The binder covers a stretch of helices, loops and strands dotted with arginine and lysine on its target, an ArsR family transcriptional regulator from Eubacteriales. Every structure and binding effect described here is computed, not measured.

Target sequence: MELAEIAMNPARQRIFQYFLLHETGTVKEIRKALPDIPSASLYRHIKILADSSILMVVGENRIRGTVESVYQLNEVYVRTLWR

Starting antibody Fv: VH: EVQLVESGGGLVQPGGSLRLSCAASGFTFEFSIFNWVRQAPGKGLEWVGEIDNDDGDYTTHYAESVKGRFTISRDDSKNSLYLQMNSLKTEDTAVYYCARVEAYDFGGYDDFDGTEPWGQGTTVTVSS VL: DIVMTQTPLSLSVTPGQPASISCKSSQSSLLYDLSEVLNWVLQKPGQSPQRLIYEASKRDSGVPDRFSGSGSGTDFTLKISRVEAEDVGVYYCMQEDRVWTFGQGTKLEIK

Predicted starting complex, target first:
């Protein structure tokens, strides 16, 4: 997926803005903060941002024998895009 | 394999109550969003409501046609979803389906598409 | 309230011929692209509904490639390139938002 297509999506722009205000976030936290983004697509948007290196996984929360990823903005990479 | 099995349907008089169950297996139940959908005889599909897990507090939303009469609940320890139907009306006659939307990222980078496996349905008939 | 309008509501097709079903949403969103949550669901006679297409154009696992979805904005289309007897049933478009909204359904029959 091309970077322009990633950046033009309204839901992904709002997720990006979330990470300008919050140092880290999980899918659950983002869903709570942005409830008008459909839950069915929210994870897919976060995965697209992570696959493109705009977000990165920086930690995990353990929940009943499974883990929940903690995401953070990849500031080094993102700065190269804003030059 | 992901499975959803509805049960608890039956014949009930107007004004009565009935509790439907949906037993789930093959996935991490605690992290899924669930929906109830119904289909009146010879009619299309109609959304009934959803239940989400909000940090251990369950939030629910309902179609206006059932608000105040139906209550969705879940028991994560039993992998079970419930629909309590009170003050039943003849227009509540339908096949009731449970459906899943998996909305969390679990196992780290796991890929899921918010898929909606549907159960086989359970029939509720509200008639004098 | 969002209304999903399907056209036609009934379709009778000779085996081997194409079929096309239209779905139109009454509203778009500034917050997300509707194609992201636009699904097509088939209910075969006597069966529960099953998803065929998600994200407007992506086929679910095991769905034959004669099924294709397309569209953007508020206008979406499901096409079957060559209808087979097993394709009979009622096709629903649906928007999978916080509230699920279904089209009226399109009944596909073999002529």
């Amino acid at each position: 997926m091309e970077l322009a297509e990633i950046a033009m999506n309204p839901a992904r722009q709002r997720i990006f803005q979330y990470f300008l205000l919050h140092e880290t976030g999980t899918v659950k936290e983002i869903r709570k903060a942005l409830p008008d983004i459909p839950s069915a697509s929210l994870y897919r948007h976060i995965k697209i941002l992570a696959d493109s290196s705009i977000l990165m996984v920086v930690g995990e929360n353990r929940i009943r024998g499974t883990v929940e990823s903690v995401y953070q903005l990849n500031e080094v990479y993102v700065r190269t895009l804003w030059r | 394999e992901v499975q959803l099995v509805e049960s608890g349907g039956g014949l009930v008089q107007p004004g009565g109550s009935l509790r439907l169950s949906c037993a789930a297996s093959g996935f991490t139940f605690e992290f899924s969003i669930f929906n109830w959908v119904r289909q009146a005889p010879g009619k299309g599909l109609e959304w009934v409501g959803e239940i989400d897990n909000d940090d251990g507090d369950y939030t629910t939303h309902y179609a206006e046609s059932v608000k105040g009469r139906f209550t969705i609940s879940r028991d994560d320890s039993k992998n079970s979803l419930y629909l309590q139907m009170n003050s039943l009306k003849t227009e509540d006659t339908a096949v009731y389906y449970c459906a899943r939307v998996e909305a969390y990222d679990f196992g780290g980078y796991d890929d899921f598409d918010g898929t909606e496996p549907w159960g086989q349905g359970t029939t509720v008939t509200v008639s004098s | 309230d969002i209304v999903m309008t399907q056209t036609p509501l009934s379709l009778s097709v000779t085996p081997g011929q194409p079929a096309s079903i239209s779905c139109k949403s009454s509203q778009s969103s500034l917050l997300y692209d509707l194609s992201e949550v636009l699904n097509w669901v088939l209910q075969k006679p006597g069966q529960s509904p099953q998803r065929l297409i998600y994200e407007a154009s992506k086929r679910d696992s095991g769905v034959p490639d004669r099924f294709s979805g397309s569209g953007s904005g508020t206008d979406f289309t499901l096409k079957i390139s060559r209808v087979e007897a097993e394709d009979v049933g009622v096709y629903y478009c649906m928007q999978e938002d916080r509230v699920w909204t279904f089209g009226q359904g399109t009944k596909l029959e073999i002529k």

Binder residues are marked HC (heavy chain) or LC (light chain), and unmarked residues are the target's. Numbering runs sequentially along each chain.

Q: LC Leu31 rests against target Arg14 and Asp36, and LC Tyr32 against Pro38. Is LC p.Leu31Met/p.Tyr32Val worth synthesizing for tighter binding?

A: Probably not; predicted binding looks unchanged, and the starting design stays. The methionine additionally reaches Ala11 and Ile37, while the valine still meets Pro38, apparently trading one adequate nonpolar fit for another.

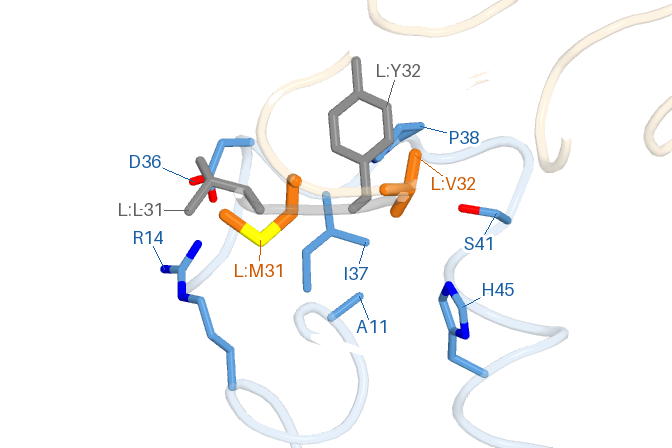
LC p.Leu31Met/p.Tyr32Val near target Arg14, Asp36 and Pro38, with old side chains gray, new ones orange and target residues blue. Dashes in these pictures mark polar contacts in a single prediction; the description keeps to bonds found in a majority of the models.

Q: HC Phe31 touches Ile63 and Thr66, and HC Ile33 touches Arg31. What would you anticipate from HC p.Phe31Ile/p.Ile33Asp?

A: Essentially no predicted change. HC Ile31 keeps only Thr66. HC Asp33 forms a salt bridge with Arg31 as HC Asp52 loses its own, so the charge pair seems merely relocated.

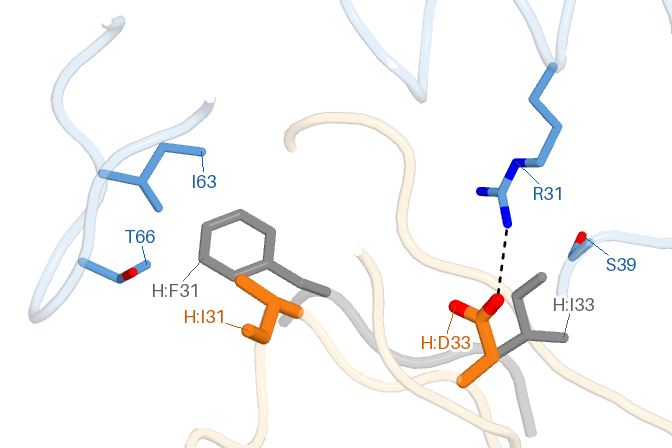
HC p.Phe31Ile/p.Ile33Asp beside Arg31, Ile63 and Thr66.

Q: HC Asp52 and HC Asp54 form salt bridges with Arg31 and Lys32, respectively. Quick check on HC p.Asp52Glu/p.Asp54Glu: gain, loss, or wash?

A: A predicted wash. Neither longer side chain holds a steady contact, and HC Asp55 loses its bridge to Lys28. These pairs may contribute little, as is common where water competes.

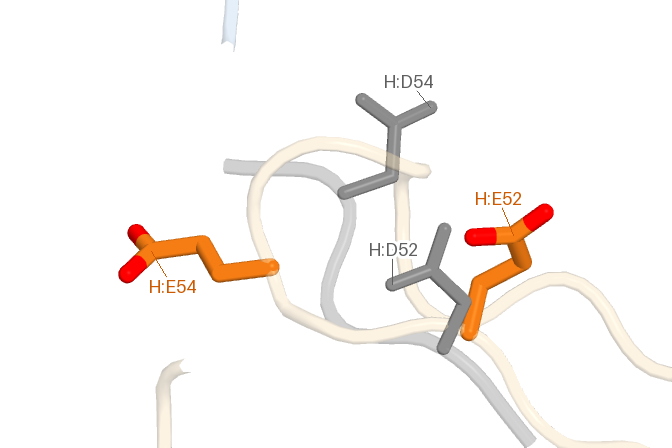
HC p.Asp52Glu/p.Asp54Glu, with the old binder overlaid on the new pose.

Q: LC Glu36 hydrogen-bonds to Asn9 and His45, leans on that histidine, and has a backbone hydrogen bond with Arg44. Is LC p.Glu36Asp worth making?

A: Yes, likely: predicted binding improves, and this becomes the best design so far. Aspartate keeps the same contacts, while LC Asp33 gains Pro10 and HC Asp105 gains a hydrogen bond to Tyr43. The shorter acid may draw the loop closer and give up less flexibility on binding.

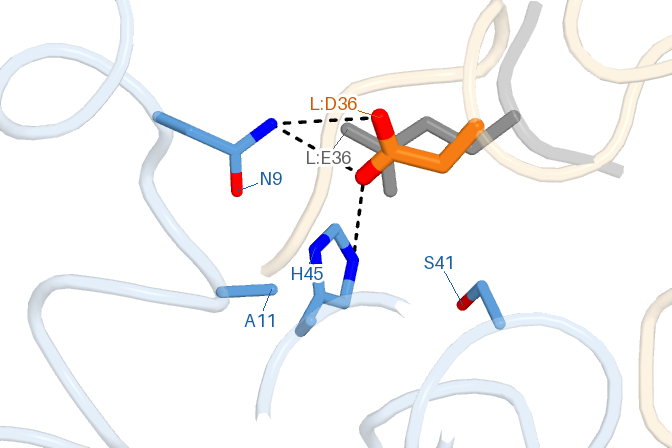
LC p.Glu36Asp among Asn9, Ser41 and His45.

Q: HC Asp52 pairs with Arg31, and LC Asp36 bonds to Asn9, Arg44 and His45. What would you expect from HC p.Asp52Trp/LC p.Asp36Glu?

A: A predicted decline. Tryptophan lies against Arg31 and Lys32 without a salt bridge, and glutamate keeps the hydrogen bonds but loses the close fit against His45. Undoing the previous gain plausibly contributes, while the tryptophan's share is unknown.

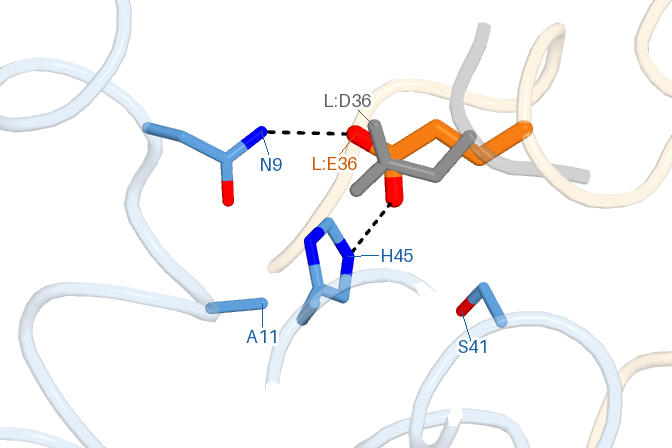
LC p.Asp36Glu near Asn9, Ser41 and His45.

Q: HC Tyr104 lies along Lys28 and Arg31, hydrogen-bonding to the latter, and LC Val37 sits against Pro38. Is HC p.Tyr104Trp/LC p.Val37Gly a gain, a loss, or a wash?

A: A large predicted loss. The binder shifts, with tryptophan moving to Lys47 and glycine leaving Pro38 to graze Arg44. Losing either the tyrosine's hydroxyl or the valine's nonpolar support could be responsible.

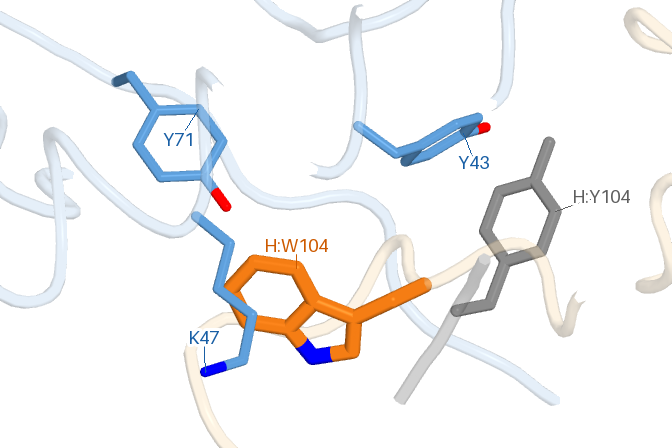
HC p.Tyr104Trp near Tyr43, Lys47 and Tyr71, with the old binder overlaid on the new pose.

Q: HC Glu102 contacts Tyr43 in the best design so far. Does HC p.Glu102Asp merit synthesis?

A: Probably not; computed binding stays level. Aspartate only brushes Ser39 and Tyr43, and HC Asp105 loses its hydrogen bond to Tyr43, suggesting that neither weakened contact is decisive.

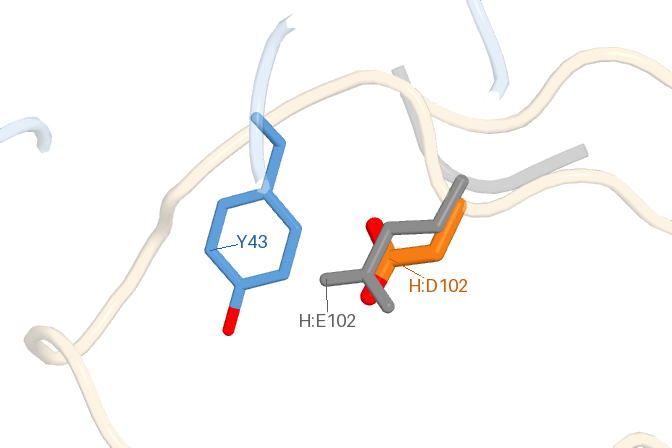
HC p.Glu102Asp beside Tyr43.

Q: HC Ser32 has no steady target contact, and LC Leu31 touches target Arg14 and Asp36. If you try HC p.Ser32Ala/LC p.Leu31Asn, what do you anticipate?

A: A predicted improvement, and both changes carry forward. Asparagine keeps the leucine's partners and adds a hydrogen bond to target Asp36, while alanine has no lasting partner. The binder repositions, bringing HC Ala103 onto Tyr43 and separating HC Asp54 and HC Asp55 from Lys32. An amide plausibly suits the charged patch better than leucine, but the alanine could act indirectly, so neither earns sole credit.

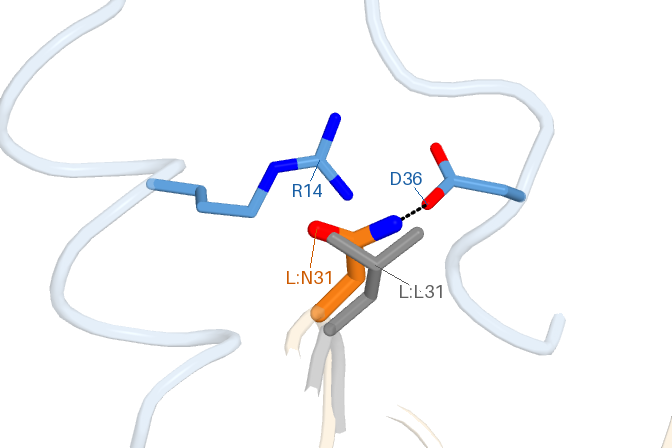
LC p.Leu31Asn beside target Arg14 and Asp36.

Q: LC Arg98 now hydrogen-bonds to the backbone of Pro35. Quick check on LC p.Arg98Leu: gain, loss, or wash?

A: A predicted loss. Leucine finds no stable contact, probably because its side chain has no hydrogen-bond donor to offer the proline's carbonyl.

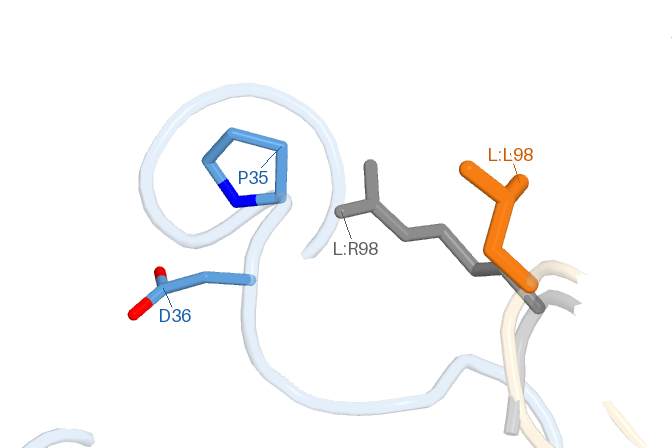
LC p.Arg98Leu near target Pro35 and Asp36.

Q: LC Val37 nestles against Pro38. Is LC p.Val37Trp worth synthesizing?

A: No, it is predicted to bind far worse. The variant cannot be placed reliably on the target, so its contacts are unknown. The bulky indole may not fit the space that valine fills.

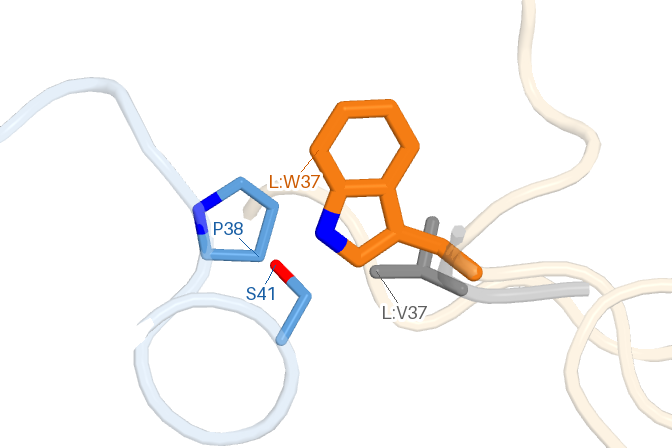
LC p.Val37Trp near Pro38 and Ser41, with the variant overlaid on the earlier design's pose.

Q: HC Ala103 touches Tyr43, while HC Gly108 has no regular partner. What should come of HC p.Ala103Gly/p.Gly108Tyr?

A: Essentially no change in modelled binding. Glycine only skims Tyr43, and the new tyrosine does not settle on the target. The alanine's methyl contact appears dispensable.

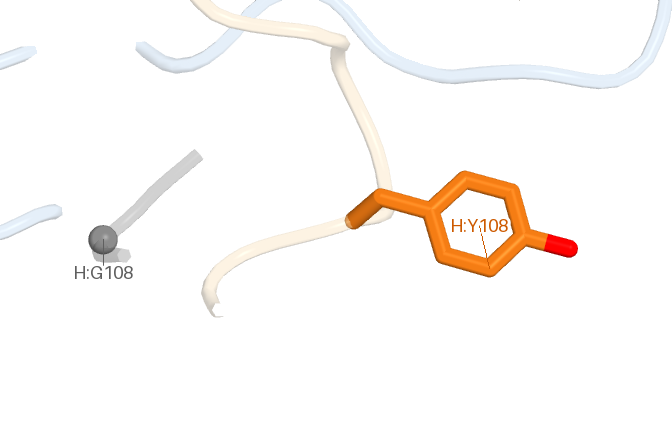
HC p.Gly108Tyr, with the old binder overlaid on the new pose.

Q: LC Arg98 donates a hydrogen bond to the Pro35 backbone. Gain, loss, or wash for LC p.Arg98Lys?

A: A computed wash, so arginine stays. Lysine preserves the bond and also touches target Asp36. Together with the leucine result, this suggests that a long, positively charged donor is what matters.

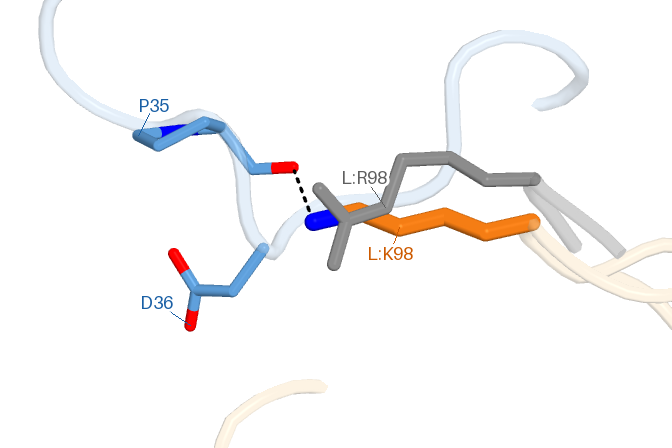
LC p.Arg98Lys near target Pro35 and Asp36.

Q: HC Ala103 meets Tyr43, and LC Tyr32 meets Pro38. Is HC p.Ala103Val/LC p.Tyr32Trp worth making?

A: Probably not; expected binding is about the same. Valine moves to Ser39. Tryptophan keeps Pro38 and hydrogen-bonds to the backbone of target Asp36, but LC Asn31 loses its snug fit against that residue. Gains and losses may cancel.

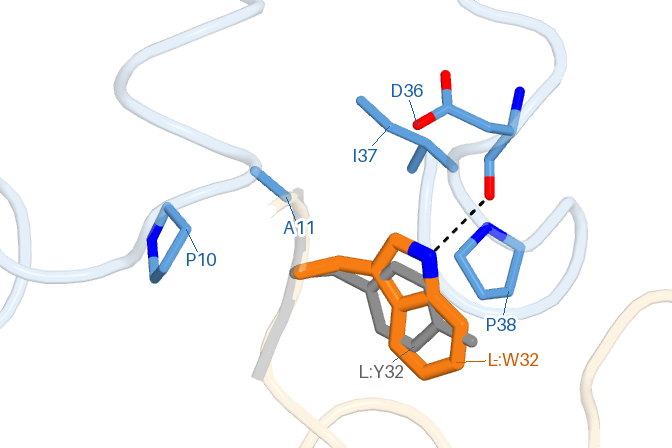
LC p.Tyr32Trp near target Pro10, Asp36 and Pro38.

Q: LC Tyr32 rests on Pro38, and LC Arg98 bonds to the Pro35 backbone. What would you anticipate from LC p.Tyr32Trp/p.Arg98Tyr?

A: A steep predicted decline. The binder sits differently, with tryptophan on Asn9 and Pro10, and tyrosine against Ala11, Ile37 and Pro38, making a backbone hydrogen bond with Ser41. LC Asn31 loses target Arg14 and Asp36. Since the previous variant tolerates this tryptophan, suspicion falls on the tyrosine or on the two bulky rings together.

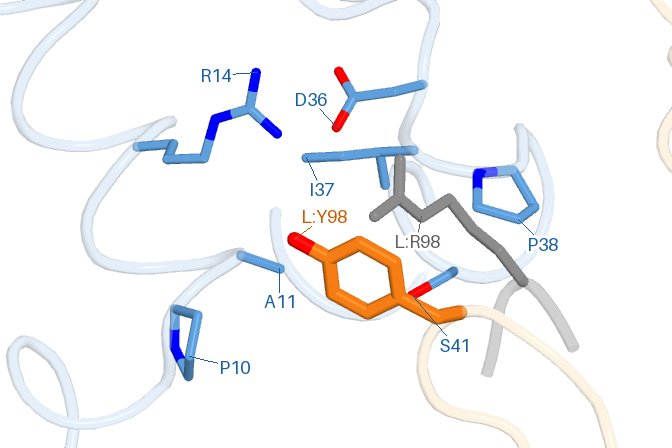
LC p.Arg98Tyr near Ala11, Ile37, Pro38 and Ser41, with the old binder overlaid on the new pose.

Q: LC Asp36 holds hydrogen bonds with Asn9, Arg44 and His45. Sanity check on LC p.Asp36Gln: gain, loss, or wash?

A: A large predicted loss, with no trustworthy placement from which to read contacts. Glutamine is as long as glutamate but uncharged, so the site probably values negative charge as well as short reach.

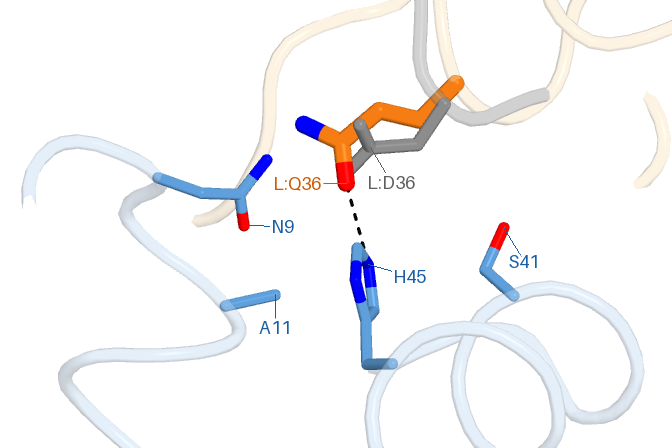
LC p.Asp36Gln near Asn9, Ser41 and His45.

The best design overall carries HC p.Ser32Ala/LC p.Leu31Asn/LC p.Glu36Asp. It is predicted to bind far better than the start, with moderate confidence in the modelled interface.

Final sequence: VH: EVQLVESGGGLVQPGGSLRLSCAASGFTFEFAIFNWVRQAPGKGLEWVGEIDNDDGDYTTHYAESVKGRFTISRDDSKNSLYLQMNSLKTEDTAVYYCARVEAYDFGGYDDFDGTEPWGQGTTVTVSS VL: DIVMTQTPLSLSVTPGQPASISCKSSQSSLNYDLSDVLNWVLQKPGQSPQRLIYEASKRDSGVPDRFSGSGSGTDFTLKISRVEAEDVGVYYCMQEDRVWTFGQGTKLEIK

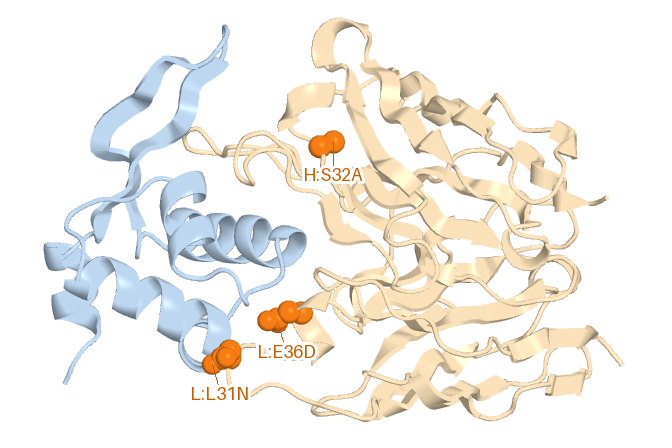
The whole final complex, with the target pale blue, the binder pale orange and side chains that differ from the start as orange spheres.

The predictions favor a precise light-chain fit: a short acid at LC position 36 for Asn9 and His45, a compact nonpolar side chain at LC 37 against Pro38, and arginine or lysine at LC 98 for the Pro35 backbone. They also favor LC Asn31 facing target Arg14 and Asp36, though it is tried only alongside HC Ala32.

The heavy chain supplies acids for Lys28, Arg31 and Lys32 and nonpolar contacts around Ala40 and Tyr43, but the conservative swaps tried there bring no predicted gain. The predictions argue against glutamine at LC 36, tryptophan at LC 37 and leucine at LC 98. Glycine at LC 37, tyrosine at LC 98 and tryptophan at HC 52 or HC 104 also deserve caution, although each appears only as half of a pair.